# Side-chain swaps in a minibinder against an HTH hxlR-type protein

The target is an HTH hxlR-type domain-containing protein.

Target sequence: MKSNGEGSGVQVKTEFCPIVEAIRQIGGEWNMIVVRYLLDKPMGFNEILRNAKGMNSKTLSRVLKNLQGRSIVDRKIVSTQPFSVEYSLTEKGAALHTIMDELKRWGEVWVLSQGKQGTGPLITD

Starting binder sequence: SEELRREARRLERQIVATFIKLLALSQQLADNPDDEEVKRAARRTKRRLRRLLREYDRVAAEIAAEQ

Predicted structure:
């Protein structure tokens, strides 16, 4: 169905390879962790922070702003007295679910457990 | 040039491979946030990914300038 680089000897003919651009938008350990939490359910800022032990509020704020700016996360005011905000995945963010889940499963089988076997395309430093 | 295009393809492969490693490390870190070895590996892998992305952007810009 797709032309797997065939006839694409000009693979970099577009400055933006689609998979590289996708990776640019979510490539960061805290970006991925926050997206993973929001796949389960929408959450408020403090709820995310409690689940993401080891991340401070400054970092979480930056991560959420970045994910919002890329239309991966949506922010809704759910109450004004008291003021309350909820974060959730957008349609774009939800579409990442299957890709990340399959890559995670692949990585667990072939990268982390395969460190002992070394038979797959293993990533090295 | 063909050298630039070859370099871009190499960088694409390294970016994808590095991202797959980062996905796996992020899951381990979410499950065990106190694992110092995993935290260190995740930070190294994120730094490598950022370096590769910067190099990719430079090469892509050079290819565009040739056209």
């Amino acid at each position: 169905m797709k032309s797997n680089g065939e006839g694409s000897g000009v693979q970099v003919k577009t400055e933006f390879c689609p998979i590289v651009e996708a990776i640019r938008q979510i490539g960061g350990e805290w970006n991925m962790i926050v997206v993973r939490y929001l796949l389960d359910k929408p959450m408020g800022f403090n709820e995310i922070l409690r689940n993401a032990k080891g991340m401070n509020s400054k970092t979480l704020s930056r991560v959420l702003k970045n994910l919002q700016g890329r239309s991966i996360v949506d922010r809704k005011i759910v109450s004004t007295q008291p003021f309350s905000v909820e974060y959730s995945l957008t349609e774009k963010g939800a579409a990442l679910h299957t890709i990340m889940d399959e890559l995670k499963r692949w990585g667990e089988v072939w990268v982390l457990s395969q460190g002992k076997q070394g038979t797959g395309p293993l990533i090295t430093d | 040039s063909e050298e630039l295009r070859r370099e871009a393809r190499r960088l694409e492969r390294q970016i994808v491979a590095t991202f797959i490693k980062l996905l796996a490390l992020s899951q381990q870190l979410a499950d065990n946030p106190d694992d110092e070895e995993v935290k260190r590996a995740a930070r190294r892998t994120k730094r490598r990914l950022r370096r590769l992305l910067r190099e990719y952007d430079r090469v892509a810009a050079e290819i565009a300038a040739e056209q």

Every structure and binding effect described here is predicted by computation, and none has been measured in a laboratory.

1. S26→D + Q67→E comes out behind the starting binder, the first parent sequence, in the prediction. In the parent, S26 of helix 1 rests against target E29 and M32, while Q67 at the chain's end has no lasting contact. The candidate cannot be placed reliably on the target. Repulsion between aspartate and target E29 is a plausible cause, although the swaps are not separated.

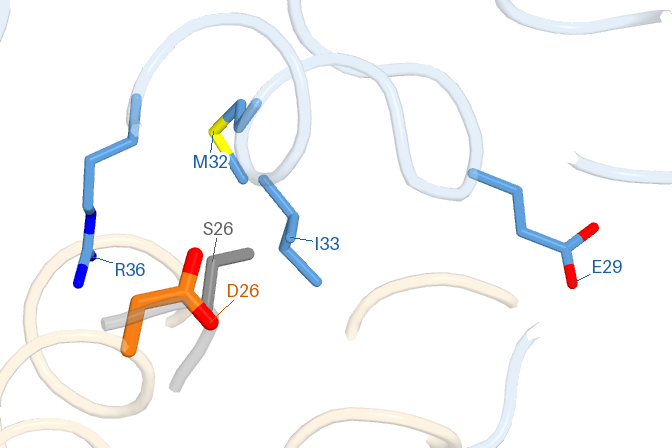
S26→D is shown near target E29, M32, I33 and R36, with the old side chain gray, the new one orange and target residues blue. These views use one predicted model apiece and draw its polar contacts as dashes; a bond that most other predictions lack is treated as absent in the text.

2. F19→L + A30→S + K46→Q comes out far behind in the prediction. In helix 1 of the parent, F19 covers target I23, I26, G27 and M32, and A30 grazes target I33, R36 and Y37. K46, in helix 2, forms a salt bridge with target E29. The candidate has no dependable binding mode. It gives up both an aromatic ring and a charge pair, so no single swap can be blamed.

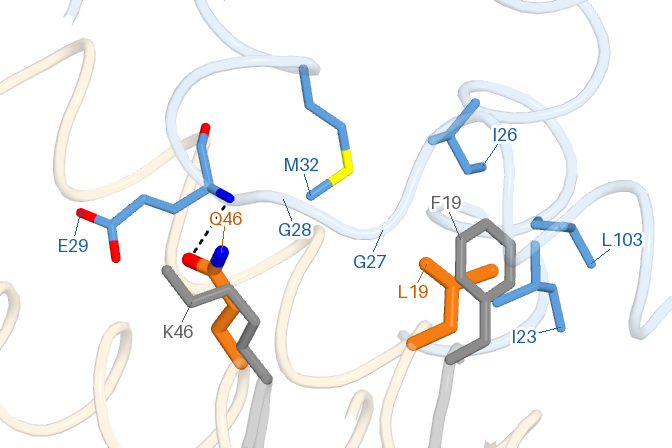
F19→L and K46→Q are shown with target I23, I26, G27, E29 and M32.

3. With F19→H alone, the candidate falls behind in the prediction. Its position on the target becomes uncertain. Histidine keeps a flat ring but is smaller and more polar, which suggests that the patch around target I23, I26 and M32 needs a broad nonpolar surface.

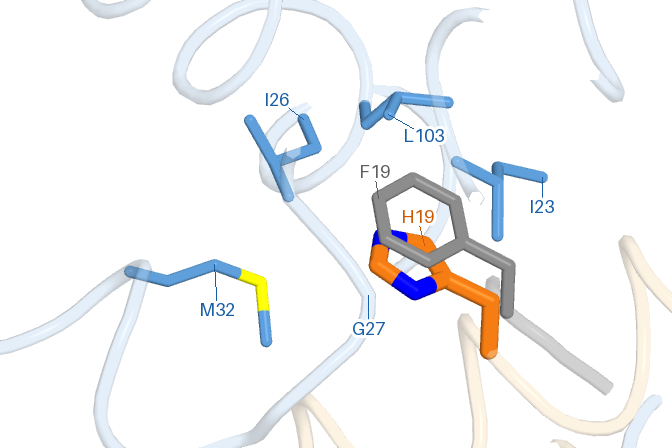
F19→H is shown among target I23, I26, G27 and M32.

4. I15→T leaves the candidate behind its parent in the prediction. The isoleucine, in helix 1, lies against target V20 and I23, and with threonine no clear arrangement emerges. Both side chains branch close to the backbone, so the likely cost is lost reach and a hydroxyl placed among hydrocarbons.

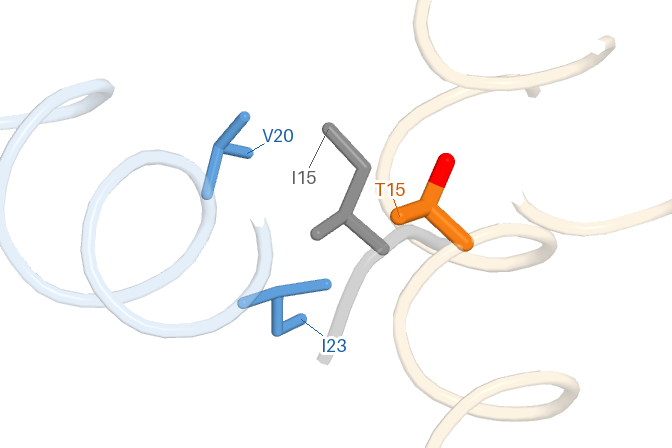
I15→T is shown beside target V20 and I23.

5. For E12→D, the prediction puts the candidate behind. The parent's E12, in helix 1, leans on target C17 and V20, whereas the candidate is not placed with confidence. The charge is unchanged, so glutamate's extra methylene may be what matters: the stem of a charged residue can provide nonpolar contact. Aspartate is also less suited to a helix.

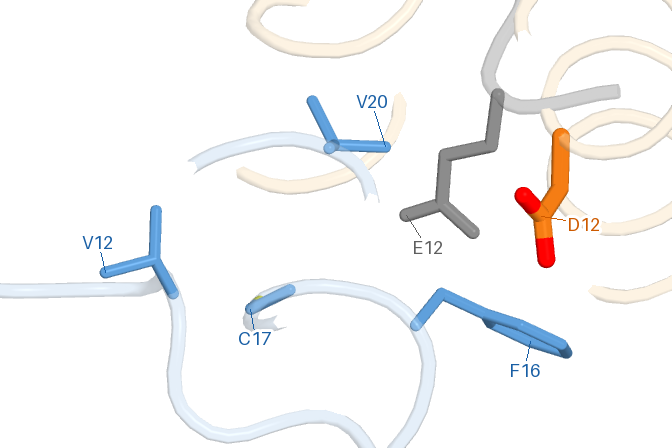
E12→D is shown near target V12, F16, C17 and V20.

6. L22→K comes out far behind in the prediction. The leucine, in helix 1, fits against target G28 and M32, and with lysine the complex is poorly defined. Glycine lets a neighbor approach the backbone closely, and a charge in so tight a spot probably loses its surrounding water without compensation. The parent sequence stays.

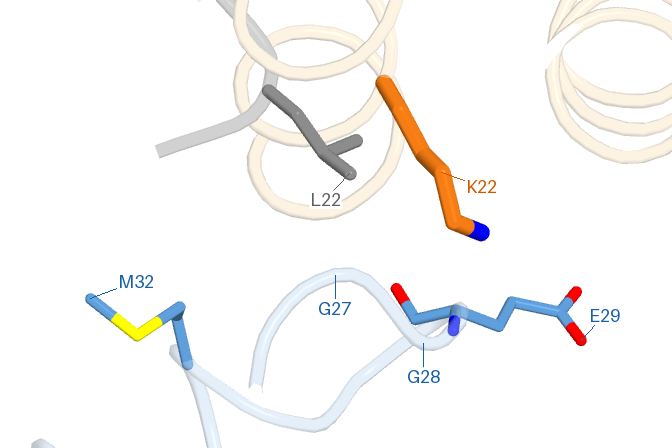
L22→K is shown with target G27, G28, E29 and M32.

7. The combination I20→L + L23→S + S26→T ends up behind in the prediction. Along helix 1 of the parent, I20 meets target L103 and W106, L23 meets target M32, M100 and L103, and S26 meets target E29 and M32. No trustworthy fit is found for the candidate. Trading L23 for a small polar residue is the most drastic change and a likely culprit, but this candidate cannot single it out.

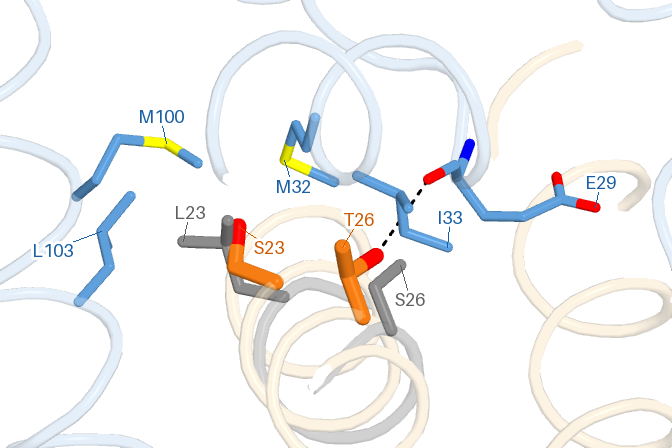
L23→S and S26→T are shown with target E29, M32, I33, M100 and L103.

8. A30→H + E55→Q comes out ahead in the prediction and becomes the parent sequence. Where alanine only grazes the target, H30 lies against target I33 and Y37 and hydrogen bonds to the tyrosine. Binder L29 gains contact with target W30, while binder K46 stops packing against target E29. Position 55, in helix 2, has no regular partner before or after. The histidine's reach is therefore the likelier source of the gain, though the two swaps arrive together.

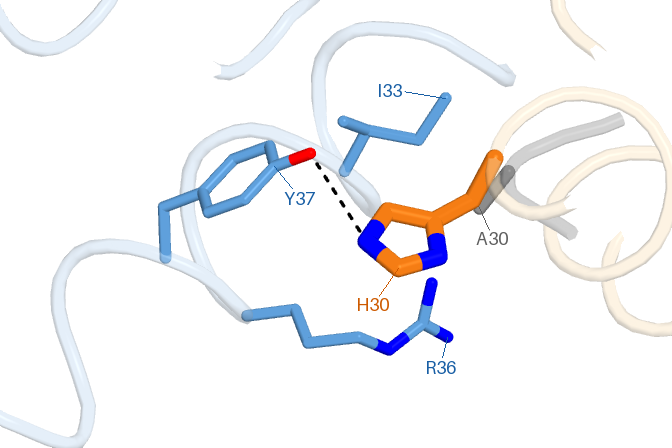
A30→H is shown beside target I33, R36 and Y37.

9. R5→Y + K46→G + L53→F moves ahead in the prediction, and all three swaps are carried forward. In helix 2, L53 touches only target R24, whereas F53 spreads across target V20, I23 and R24. G46 gives up the salt bridge to target E29, and position 5 of helix 1 has no stable contact in either form. The binder shifts: its I20 reaches target G107, its L22 reaches target E29 and its D34 pairs with target K53, while its S26 and L29 lose hold of target E29. The wider aromatic contact may explain the gain, but the credit is shared. The K46 salt bridge appears dispensable in this setting.

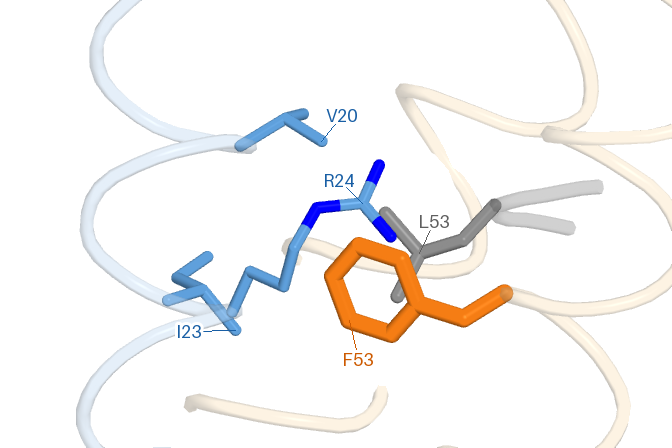
L53→F is shown against target V20, I23 and R24.

10. H30→N + R43→E + D57→L drops far behind in the prediction. In the current parent, H30 lies on target R36 and Y37 and hydrogen bonds to target D40. In helix 2, R43 brushes target E29 and W30, and D57 forms a salt bridge with target R24. The candidate has no reliable placement. Losing the ring, putting an acid near target E29 and removing the partner of target R24 could each contribute.

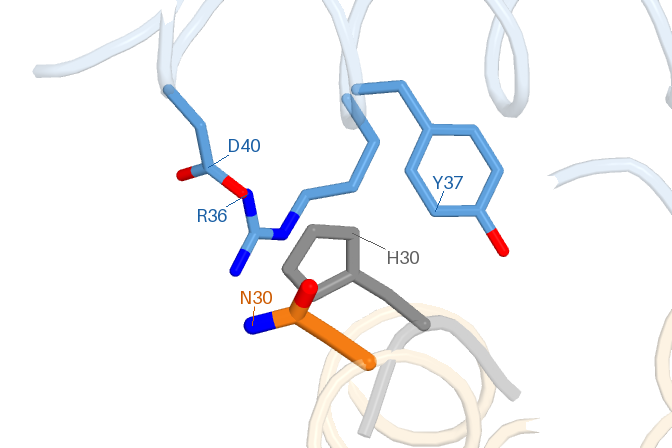
H30→N is shown near target R36, Y37 and D40.

11. D34→E comes out level with the parent sequence in the prediction and is not kept. In the loop between the binder's helices, either acid forms a salt bridge with target K53. Glutamate also packs against that lysine, as binder K39 now does, but these additions bring no clear benefit. The charge pair seems to tolerate either length.

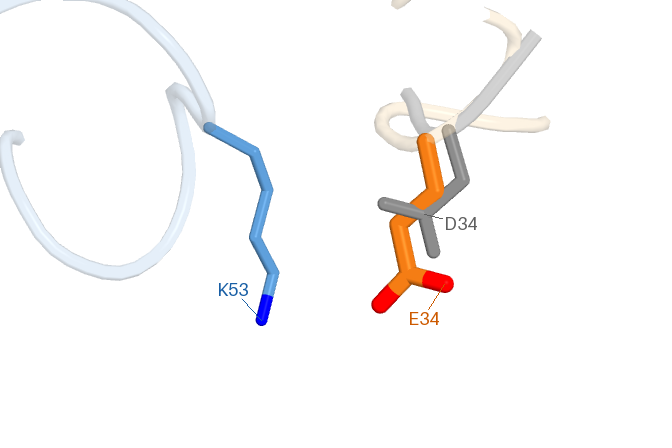
D34→E is shown next to target K53.

12. After I20→M, the prediction is essentially unchanged, and the parent stays. Methionine keeps the contacts with target L103 and W106 but loses the one with target G107, while binder K39 gains contact with target K53. A flexible nonpolar chain can apparently stand in for the branched one here.

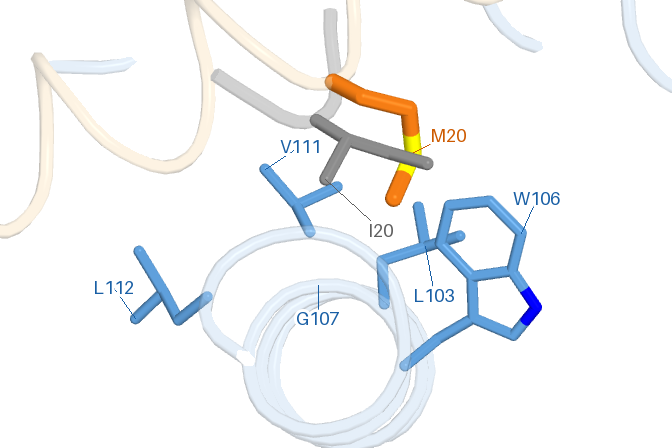
I20→M is shown with target L103, W106, G107 and L112.

13. L49→K puts the candidate behind in the prediction. The leucine, in helix 2, touches target I23 and G27, but lysine retains only the glycine contact. The binder shifts, its L22 leaves target G28, and its K39 loses a hydrogen bond to the backbone of target K53. As at position 22, a charge seems a poor replacement for leucine beside the target's glycine loop.

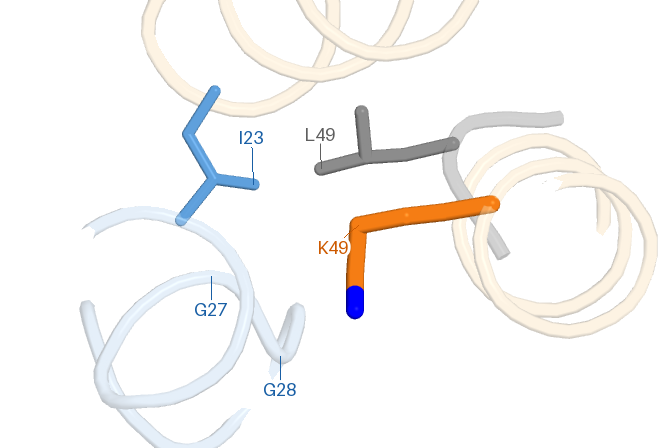
L49→K is shown near target I23, G27 and G28.

14. H30→M + P33→A is neither ahead nor behind in the prediction, and neither swap is retained. M30 still lies on target R36 and Y37 but lacks the hydrogen bond to target D40. In the binder's loop, A33 loses proline's light contacts with target Y37, N51 and K53. The binder shifts, and its K39 loses the bond to the backbone of target K53. Filling the space at position 30 may matter more than hydrogen bonding there.

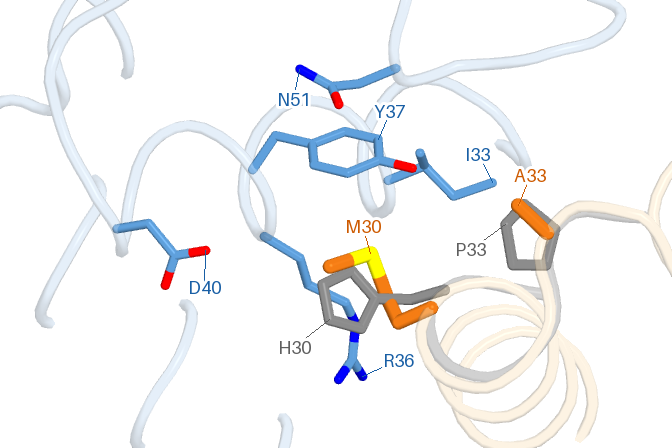
H30→M and P33→A are shown with target I33, R36, Y37, D40 and N51.

15. Y5→G + K39→R + Y56→R finishes about even with the parent in the prediction and is set aside. Position 5 remains without a lasting contact. In helix 2, R39 packs against target K53 and G54 in place of lysine's hydrogen bond to the target backbone. R56 gives up tyrosine's contact with target V20 and brings a positive charge near target R24, and binder I20 loses target W106. Gains and losses may be cancelling.

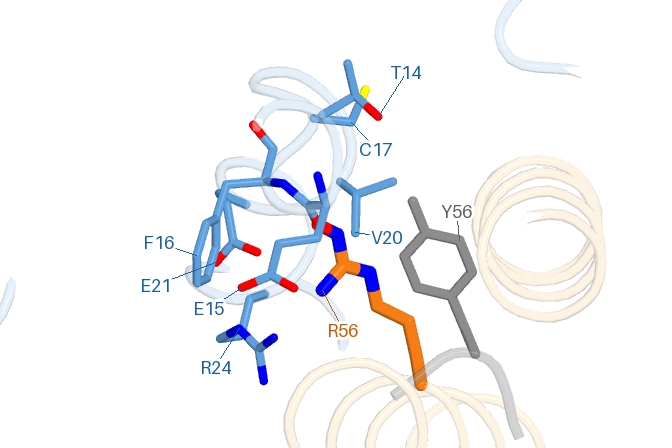
Y56→R is shown near target C17, V20, E21 and R24.

16. With F53→Y + A64→R, the candidate stays level in the prediction, so the parent is retained. Y53 keeps the ring's contacts with target V20, I23 and R24 and adds hydrogen bonds to the backbone of target V20 and R24. Binder L49 loses target I23, and position 64, late in helix 2, has no steady partner either way. The new bonds may only repay the cost of taking the hydroxyl out of water.

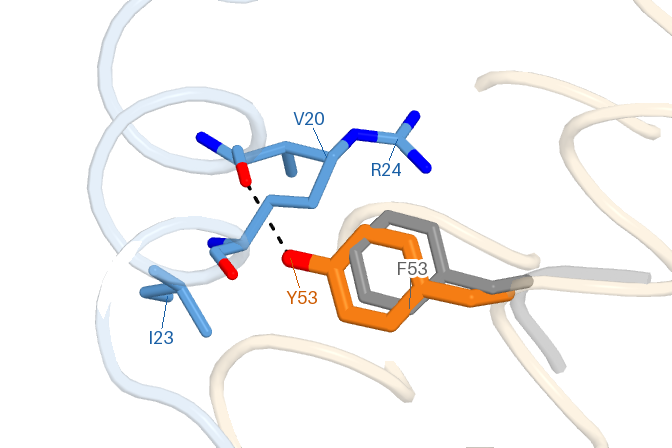
F53→Y is shown against target V20, I23 and R24.

17. S26→T on its own comes out ahead in the prediction and enters the parent sequence. The serine now touches target M32 and hydrogen bonds to target R36. Threonine gives up that bond but packs against target E29, M32 and I33, while binder L49 loses target I23. The extra methyl probably improves the fit. This suggests that the companion swaps held candidate 7 back, although its parent was different.

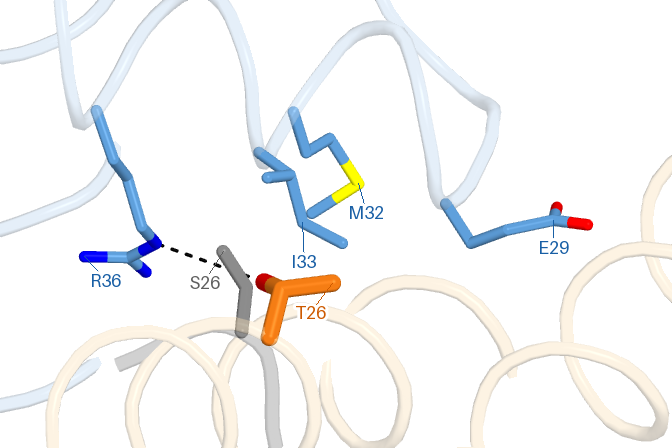
S26→T is shown among target E29, M32, I33 and R36.

18. A8→I + Q27→Y makes no clear difference in the prediction and is not adopted. Both sit in helix 1, where position 8 has no steady contact before or after. Q27 hydrogen bonds to target R36 and lies against target R36 and K104, whereas tyrosine keeps only the contact with K104. As the binder shifts, its L49 regains target I23 and its T26 loses target E29. The contacts do not explain why losing target R36 costs so little.

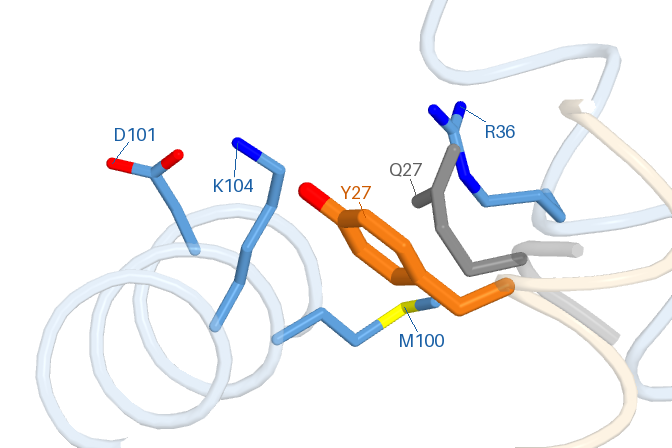
Q27→Y is shown with target R36, M100, D101 and K104.

19. K39→R by itself brings the candidate out ahead in the prediction, and the swap is kept. In this parent the lysine only skims target K53 and G54. Arginine packs against both and hydrogen bonds to the backbone of K53, probably helped by its long reach and broad hydrogen-bonding tip. In candidate 15 the same swap lacks that bond, and its companions or the different parent may mask a benefit.

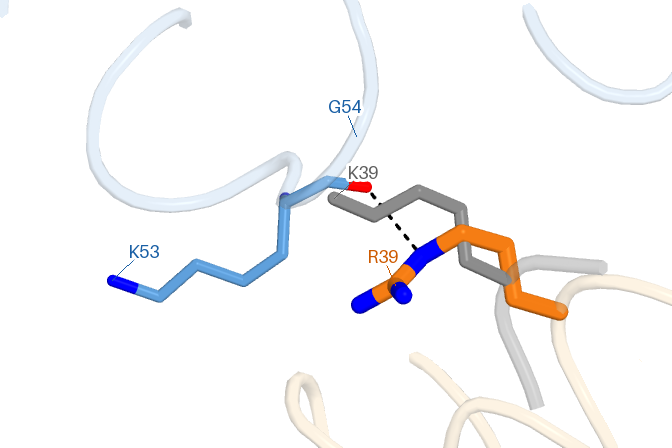
K39→R is shown beside target K53 and G54.

Candidate 19 is the best design overall and comes out far ahead of the start in the prediction, with a confidently modelled interface. It carries R5→Y + S26→T + A30→H + K39→R + K46→G + L53→F + E55→Q.

Final binder sequence: SEELYREARRLERQIVATFIKLLALTQQLHDNPDDEEVRRAARRTGRRLRRLFRQYDRVAAEIAAEQ

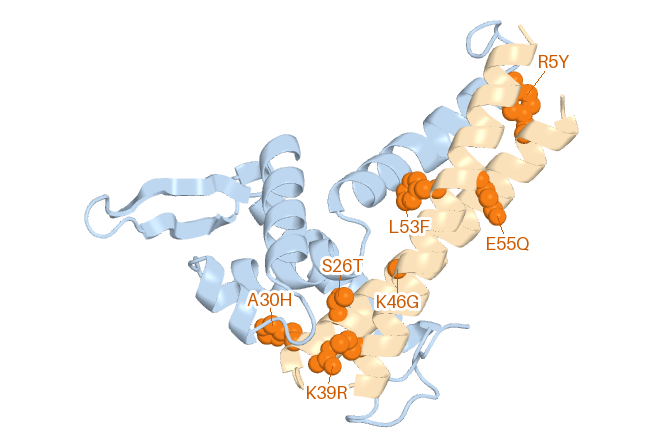
The whole final complex is shown with the target pale blue, the binder pale orange and the side chains that differ from the start as orange spheres.

The predictions favor a nonpolar core over the target surface running from V20 to M32. Single swaps support binder I15, F19, L22 and L49 there, along with the full length of E12. An aromatic ring at binder position 53 suits target V20, I23 and R24, though it is never tested alone. Toward target M100, L103 and W106, the best model uses binder L23 and I20, and methionine serves about as well at position 20.

Around this core, the predictions favor threonine at binder position 26 against target M32 and I33, histidine or methionine at 30 against target R36 and Y37, and arginine at 39 reaching the backbone of target K53. The final model also pairs binder Q27 with target R36, D57 with target R24 and R50 with target E29, but the individual value of these pairings is not established.

The predictions disfavor lysine in place of the leucines beside target G27 and G28, smaller and more polar residues at binder positions 15 and 19, and probably added acids near target E29. Extra hydrogen bonds do not guarantee a gain: this target appears to reward close packing more consistently.